Side-chain swaps in a nanobody directed at a TipAS domain

The target is a TipAS antibiotic-recognition domain-containing protein from the Terrabacteria group.

Target sequence: MAAEMNGIYRELAAIRHTDPRAQGAQTAIRKWFDFLNLHFGNYTPEAFKGLGQMYIEDSRFTKNIDQFGEGLATFMAAAMAEFANQTEE

Starting nanobody, numbered sequentially along its chain: QVQLVESGGGLVQAGGSLRLSCVVSGSVSENDILGWYRQAPGKQRELVAAINLGGRKIYVDSVKGRFTISKDNAKKTVYLQMNSLKPEDTADYFCNLGSLFPLLQPVWGQGTQVTVSS

Every binding effect and structure described here is computed, not measured.

The first mutant combines I33Y in CDR1, R56G in CDR2, and G98I and P102G in CDR3. Predicted affinity is far lower than for the starting design, which remains the reference. In that design, binder I33 rests against target F61, and binder R56 lies on target M54 and forms a salt bridge with target E57. The swaps remove that charge, add bulk at 33 and 98, and probably loosen CDR3. The mutant cannot be placed reliably on the target, and the four effects cannot be separated.

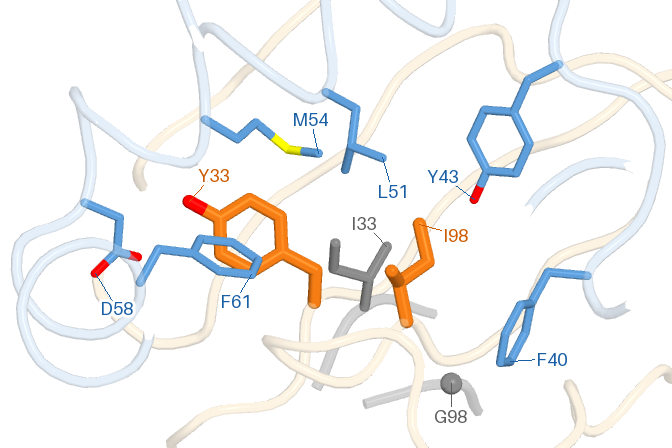
Binder swaps I33Y and G98I, with old side chains in gray, new ones in orange, and target F40, Y43, L51, M54, D58 and F61 in blue. Each close-up shows one of several predicted models, with close polar atoms joined by dashes; the text counts only contacts that most of the models share.

With A50G in CDR2, computed binding goes down. Binder A50 only grazes target M54, yet without its methyl group no dependable binding mode emerges. So light a contact explains little, although glycine may make the strand less stable.

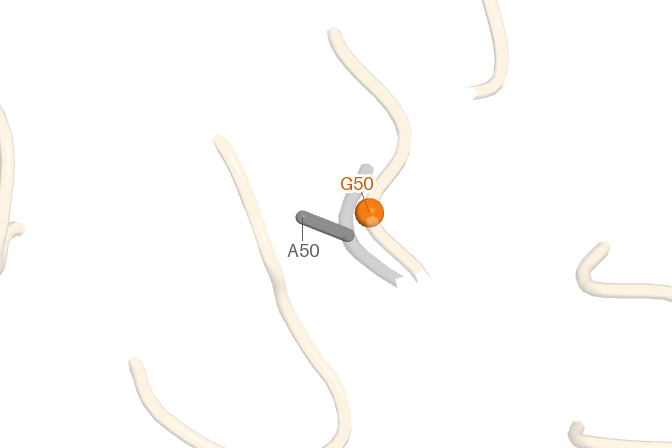
The binder swap A50G, with no target residue near enough to be drawn.

The CDR3 swap L100R is predicted to be neutral, and the reference stands. Leucine sits against the rings of target W32, Y55 and F61, whereas arginine just brushes target F61 and N64. The leucine's packing apparently contributes less than its appearance suggests.

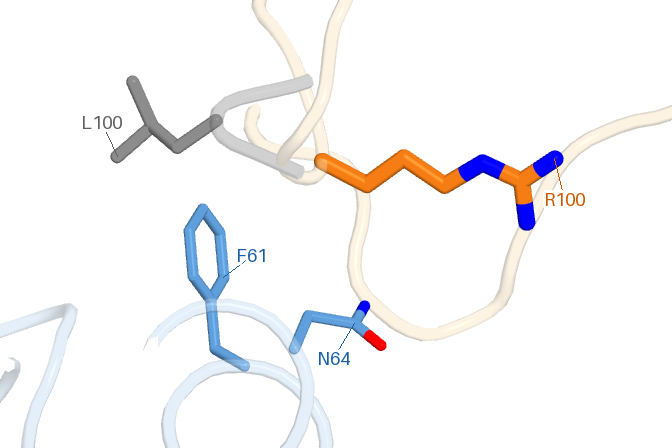
L100R beside target F61 and N64, with the old binder laid onto the new pose.

Together, I33T, I58W, L100Y and F101L are expected to hurt badly. In the reference, binder I33 and L100 share target F61, binder I58 in CDR2 covers target G50 and M54, and binder F101 meets target N64. Tryptophan may be too large to lie so close to a helix, but the mutant's placement is too uncertain to tell.

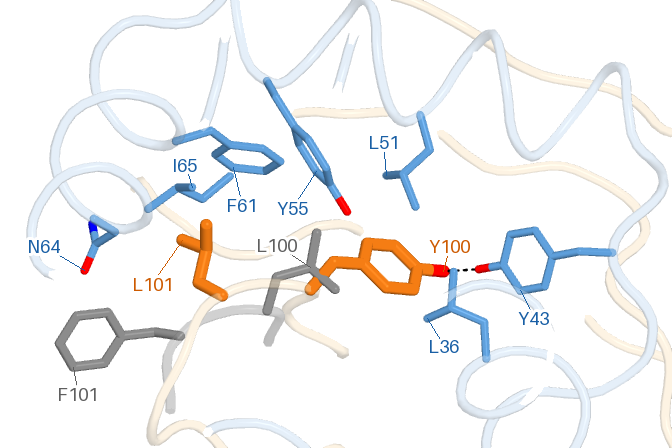
L100Y and F101L among target L36, Y43, L51, Y55, F61, N64 and I65.

The next mutant carries I33L, N52Y, N96D and L103A, and computed binding goes down sharply. The original side chains all touch the target: I33 at target F61, N52 at target M54 and F61, N96 at target F40, and L103 at target A2. No trustworthy model shows the new contacts. Crowding at 52 and a negative charge beside a phenyl ring at 96 are among the possible costs.

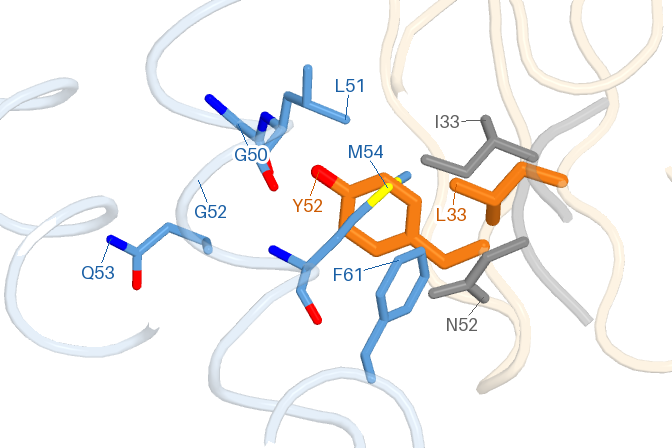
N52Y and I33L laid onto the earlier design's pose, with target G50 through M54 and F61.

Pairing G98Q with L100R in CDR3 is predicted to be beneficial. Glycine hardly reaches target F40, while glutamine has a side chain to lay against the ring. Arginine again gives up the leucine's aromatic contacts. In CDR2, binder N52 gains a hydrogen bond to target E57, and binder R56 and I58 pick up target Q53 and A47, respectively. Since L100R alone is neutral, G98Q is the likely source of the gain. This mutant becomes the reference, with both swaps carried forward.

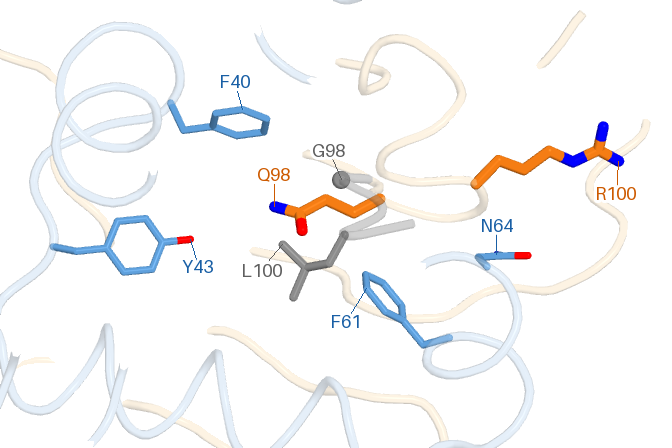
G98Q and L100R with target F40, Y43, F61 and N64, the old binder laid onto the new pose.

For R56A, F101M, L103V and P106N together, predicted affinity is much lower. Binder R56 stretches across target Q53, M54 and E57, and alanine can supply neither its reach nor its charge. Binder P106 offers a nonpolar ring to target M1 and F40, which a polar amide may replace poorly. The other two positions make only light contact in the reference, and the mutant's own contacts are unresolved.

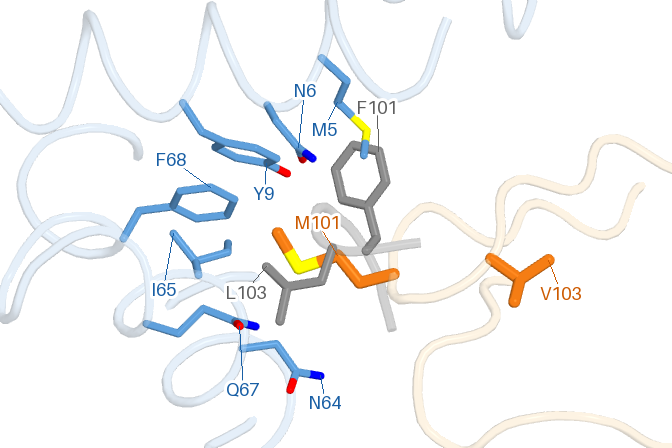
F101M and L103V near target M5, N6, Y9, N64, I65, Q67 and F68.

N31E in CDR1 with Q105V in CDR3 is predicted to be strongly deleterious. Binder N31 skims target D58 and R60, and binder Q105 skims target M1 and A2. Glutamate could be repelled by the aspartate, but it could also pair with the arginine. With no reliable structure for the mutant, these contacts leave the loss unexplained.

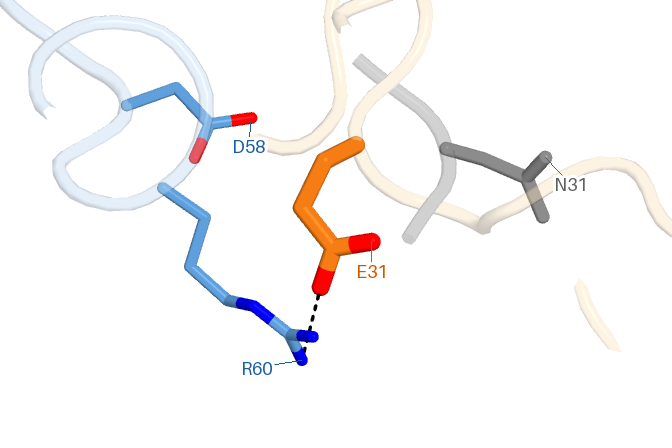
N31E beside target D58 and R60.

Computed binding goes down steeply when A50M, L53R, R56I and Q98R are combined. The salt bridge from binder R56 to target E57 is no longer possible, and the glutamine against target F40 gives way to a charged residue that would be costly to bury. Methionine may also crowd target M54. These remain possibilities, as the complex is not modelled with confidence.

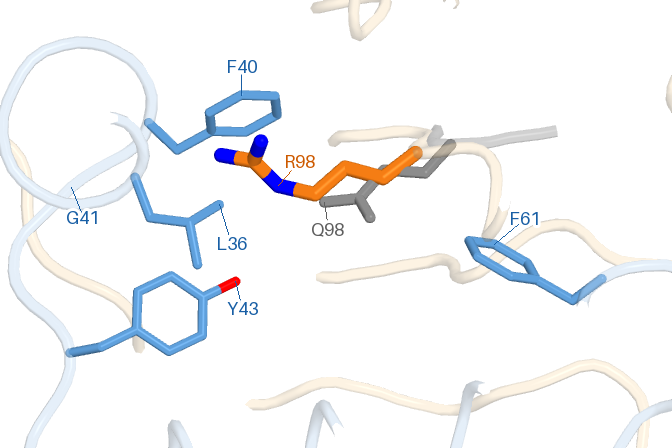
Q98R laid onto the earlier design's pose, with target L36, F40, G41, Y43 and F61.

The single swap Q98H is expected to help. Whereas glutamine leans on target F40, histidine settles among target W32, L51 and Y55 and forms a hydrogen bond with that tyrosine. A flat ring with polar nitrogens seems well matched to a site that is mostly hydrophobic but presents a hydroxyl group. H98 joins the reference.

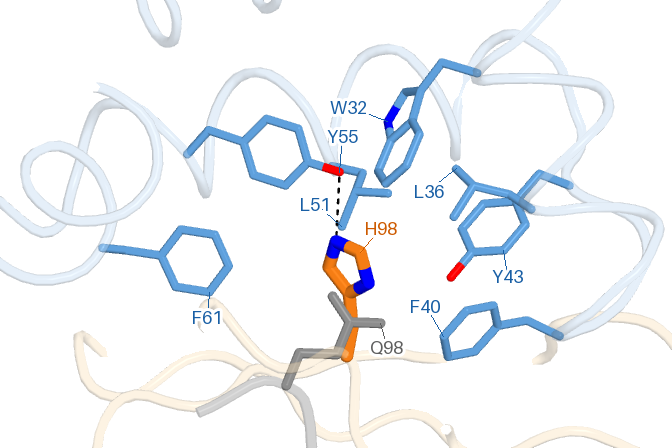
Q98H among target W32, L36, F40, Y43, L51, Y55 and F61.

E30T with N52S leaves predicted affinity about the same, and the reference is kept. Neither residue at position 30 in CDR1 holds a steady contact. Serine at 52 still touches target M54 but lacks the hydrogen bond to target E57, which suggests that this bond is dispensable.

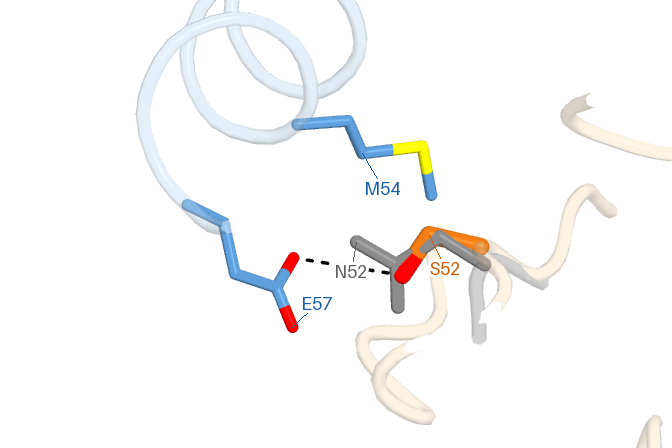
N52S beside target M54 and E57.

L53I in CDR2 is likewise predicted to be neutral and is not adopted. Both isomers merely graze target D58, so moving the branch point changes little at the interface.

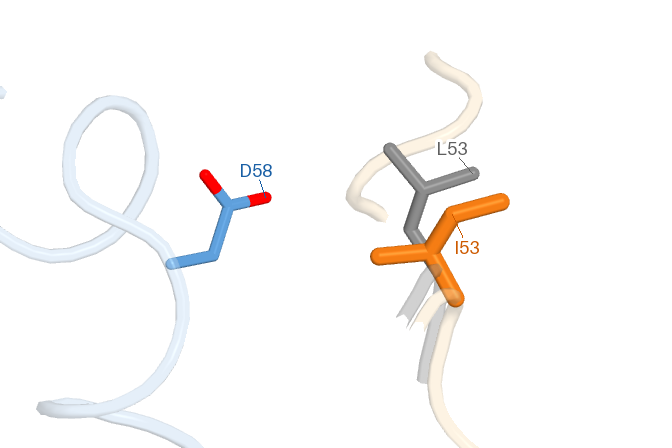
L53I beside target D58.

Predicted affinity is lower with I51F, also in CDR2. Old and new residues alike make only marginal contact with target M54, while farther away binder R100 loses the packing it has in this reference against target N64. The larger ring may disturb the nanobody's own structure, since the local contacts offer no explanation.

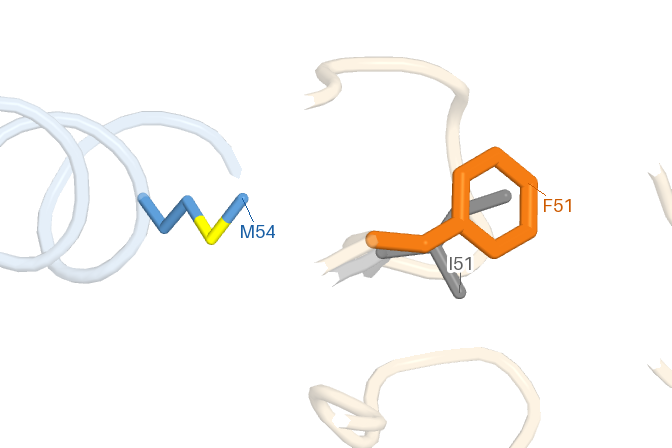
I51F beside target M54.

N52T on its own is expected to hurt a great deal. Threonine stays against target M54 and loses the hydrogen bond to target E57, while binder L53 gains contact with target R60. Serine, tried alongside E30T, loses the same bond without penalty, so the bond is unlikely to be the cause. Threonine's branch next to the backbone may instead fit this position poorly.

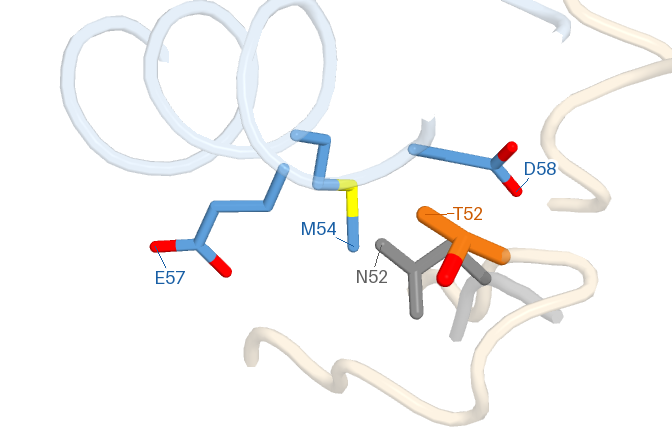
N52T with target M54, E57 and D58.

The CDR3 pair P102T and P106E is predicted to be deleterious. In the reference, binder P102 nestles against target M5, Y9 and F68, where threonine finds no lasting contact. Glutamate at 106 keeps target M1 but loses target F40, and binder Q105 comes away from target M1. Lost nonpolar packing and lost proline rigidity could both contribute.

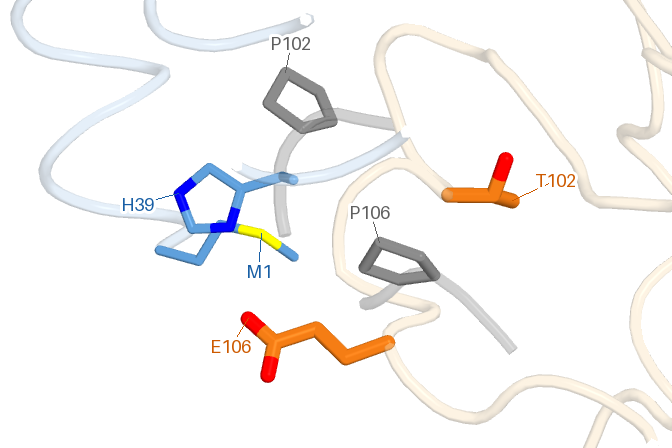
P102T and P106E with target M1 and H39, the old binder laid onto the new pose.

A mutant with N52L, L53Y, F101I and L103F has far lower predicted affinity. It replaces the binder amide that bonds to target E57 and the binder ring that rests on target N64, and it enlarges two leucines that scarcely reach the target. No convincing complex results, so the loss cannot be traced to any one swap.

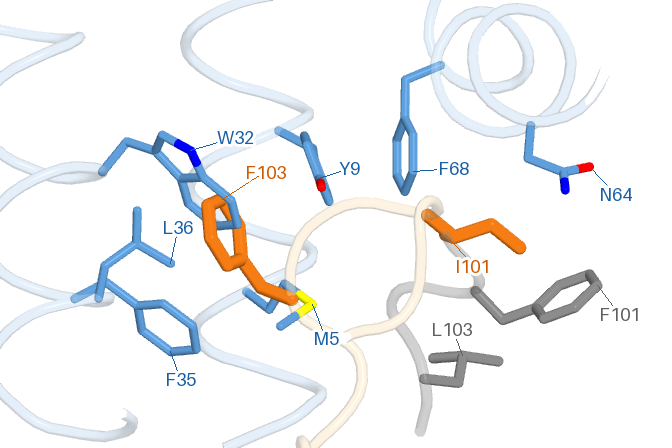
L103F and F101I laid onto the earlier design's pose, with target M5, Y9, W32, F35, L36, N64 and F68.

When E30T, L53M, S99N and L104D are combined, computed binding goes up. In CDR3, binder S99 only brushes target F61, but asparagine fits against target M5, Y9 and W32 and forms a hydrogen bond with the tyrosine. Nearby, binder H98, F101 and L103 gain contacts with target L36, I65 and M5, respectively. The other three swapped positions touch the target lightly or not at all. The contacts therefore point toward S99N, though no mutant isolates it. All four swaps pass into the reference.

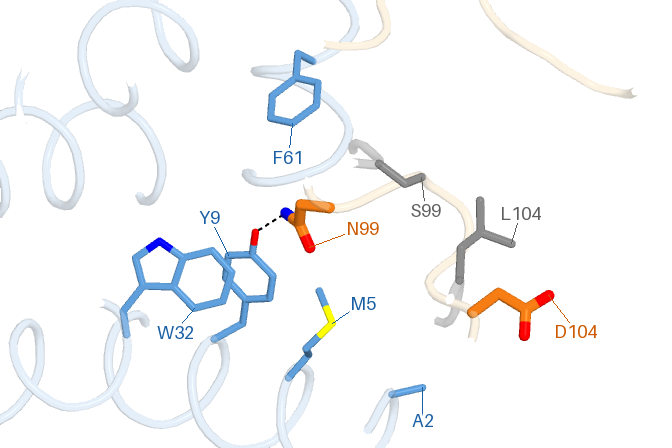
S99N and L104D with target A2, M5, Y9, W32 and F61.

I33L with L103V is predicted to be highly deleterious. Binder I33 lies against target L51, M54, Y55 and F61, of which leucine retains only the methionine. Binder L103 spans target M5, N6 and Y9, but the shorter valine reaches only target M5. The hydrogen bonds from binder H98 to target Y55 and from binder N52 to target E57 also disappear. Both swaps preserve hydrophobicity, so shape appears to matter at one or both positions.

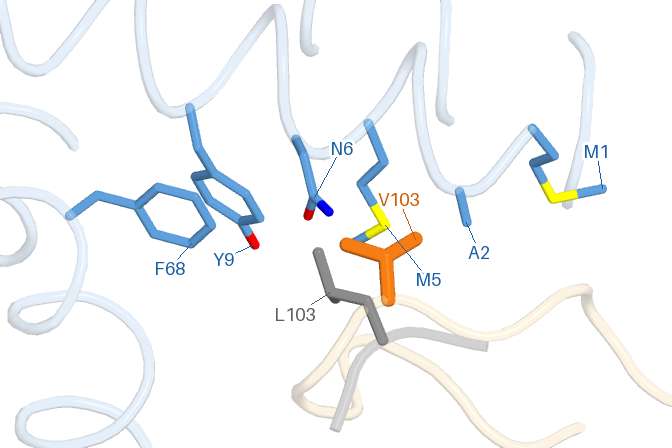
L103V with target M1, A2, M5, N6, Y9 and F68.

The best design overall is the last reference, which differs from the start by E30T, L53M, G98H, S99N, L100R and L104D. Its predicted affinity is far higher than that of the starting nanobody, although its interface is modelled with only moderate confidence.

Final sequence: QVQLVESGGGLVQAGGSLRLSCVVSGSVSTNDILGWYRQAPGKQRELVAAINMGGRKIYVDSVKGRFTISKDNAKKTVYLQMNSLKPEDTADYFCNLHNRFPLDQPVWGQGTQVTVSS

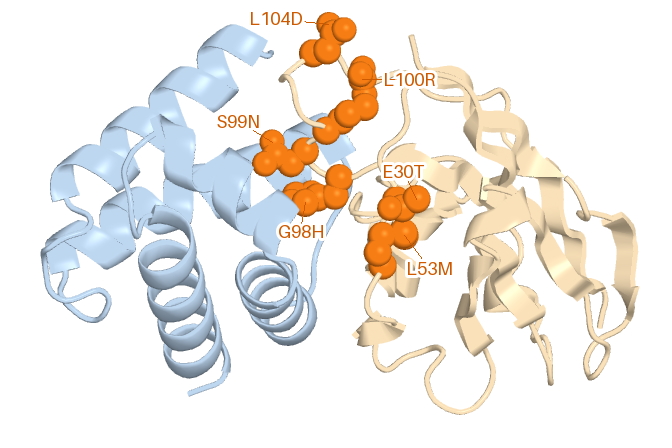
The final complex, with the target in pale blue, the binder in pale orange, and side chains that differ from the start as orange spheres.

Against this target, the predictions favor CDR3 side chains that can both pack among aromatic rings and hydrogen bond to a tyrosine. Histidine at binder position 98, facing target W32, L51 and Y55, has the most direct support. Asparagine at 99, facing target M5, Y9 and W32, follows the same pattern. Around them, the favored design keeps nonpolar binder residues: I33 and I58 against target L51 and M54, F101 against target F61 and I65, L103 against target M5 and Y9, and P106 against target M1 and F40. It also keeps a small polar residue at 52, asparagine or perhaps serine, and arginine at 56 opposite target E57. Binder framework residues Y37, Q44, R45, L47, V60 and W108 hold the target stretch from F40 to T44 in the model, though no swap tests them.

Binder positions 30, 53 and 100 appear to tolerate some change. The predictions argue against glycine at 50, phenylalanine at 51 and especially threonine at 52. They also disfavor every mutant that replaces binder I33, R56, F101, P102, L103 or P106, although that evidence comes only from combined swaps.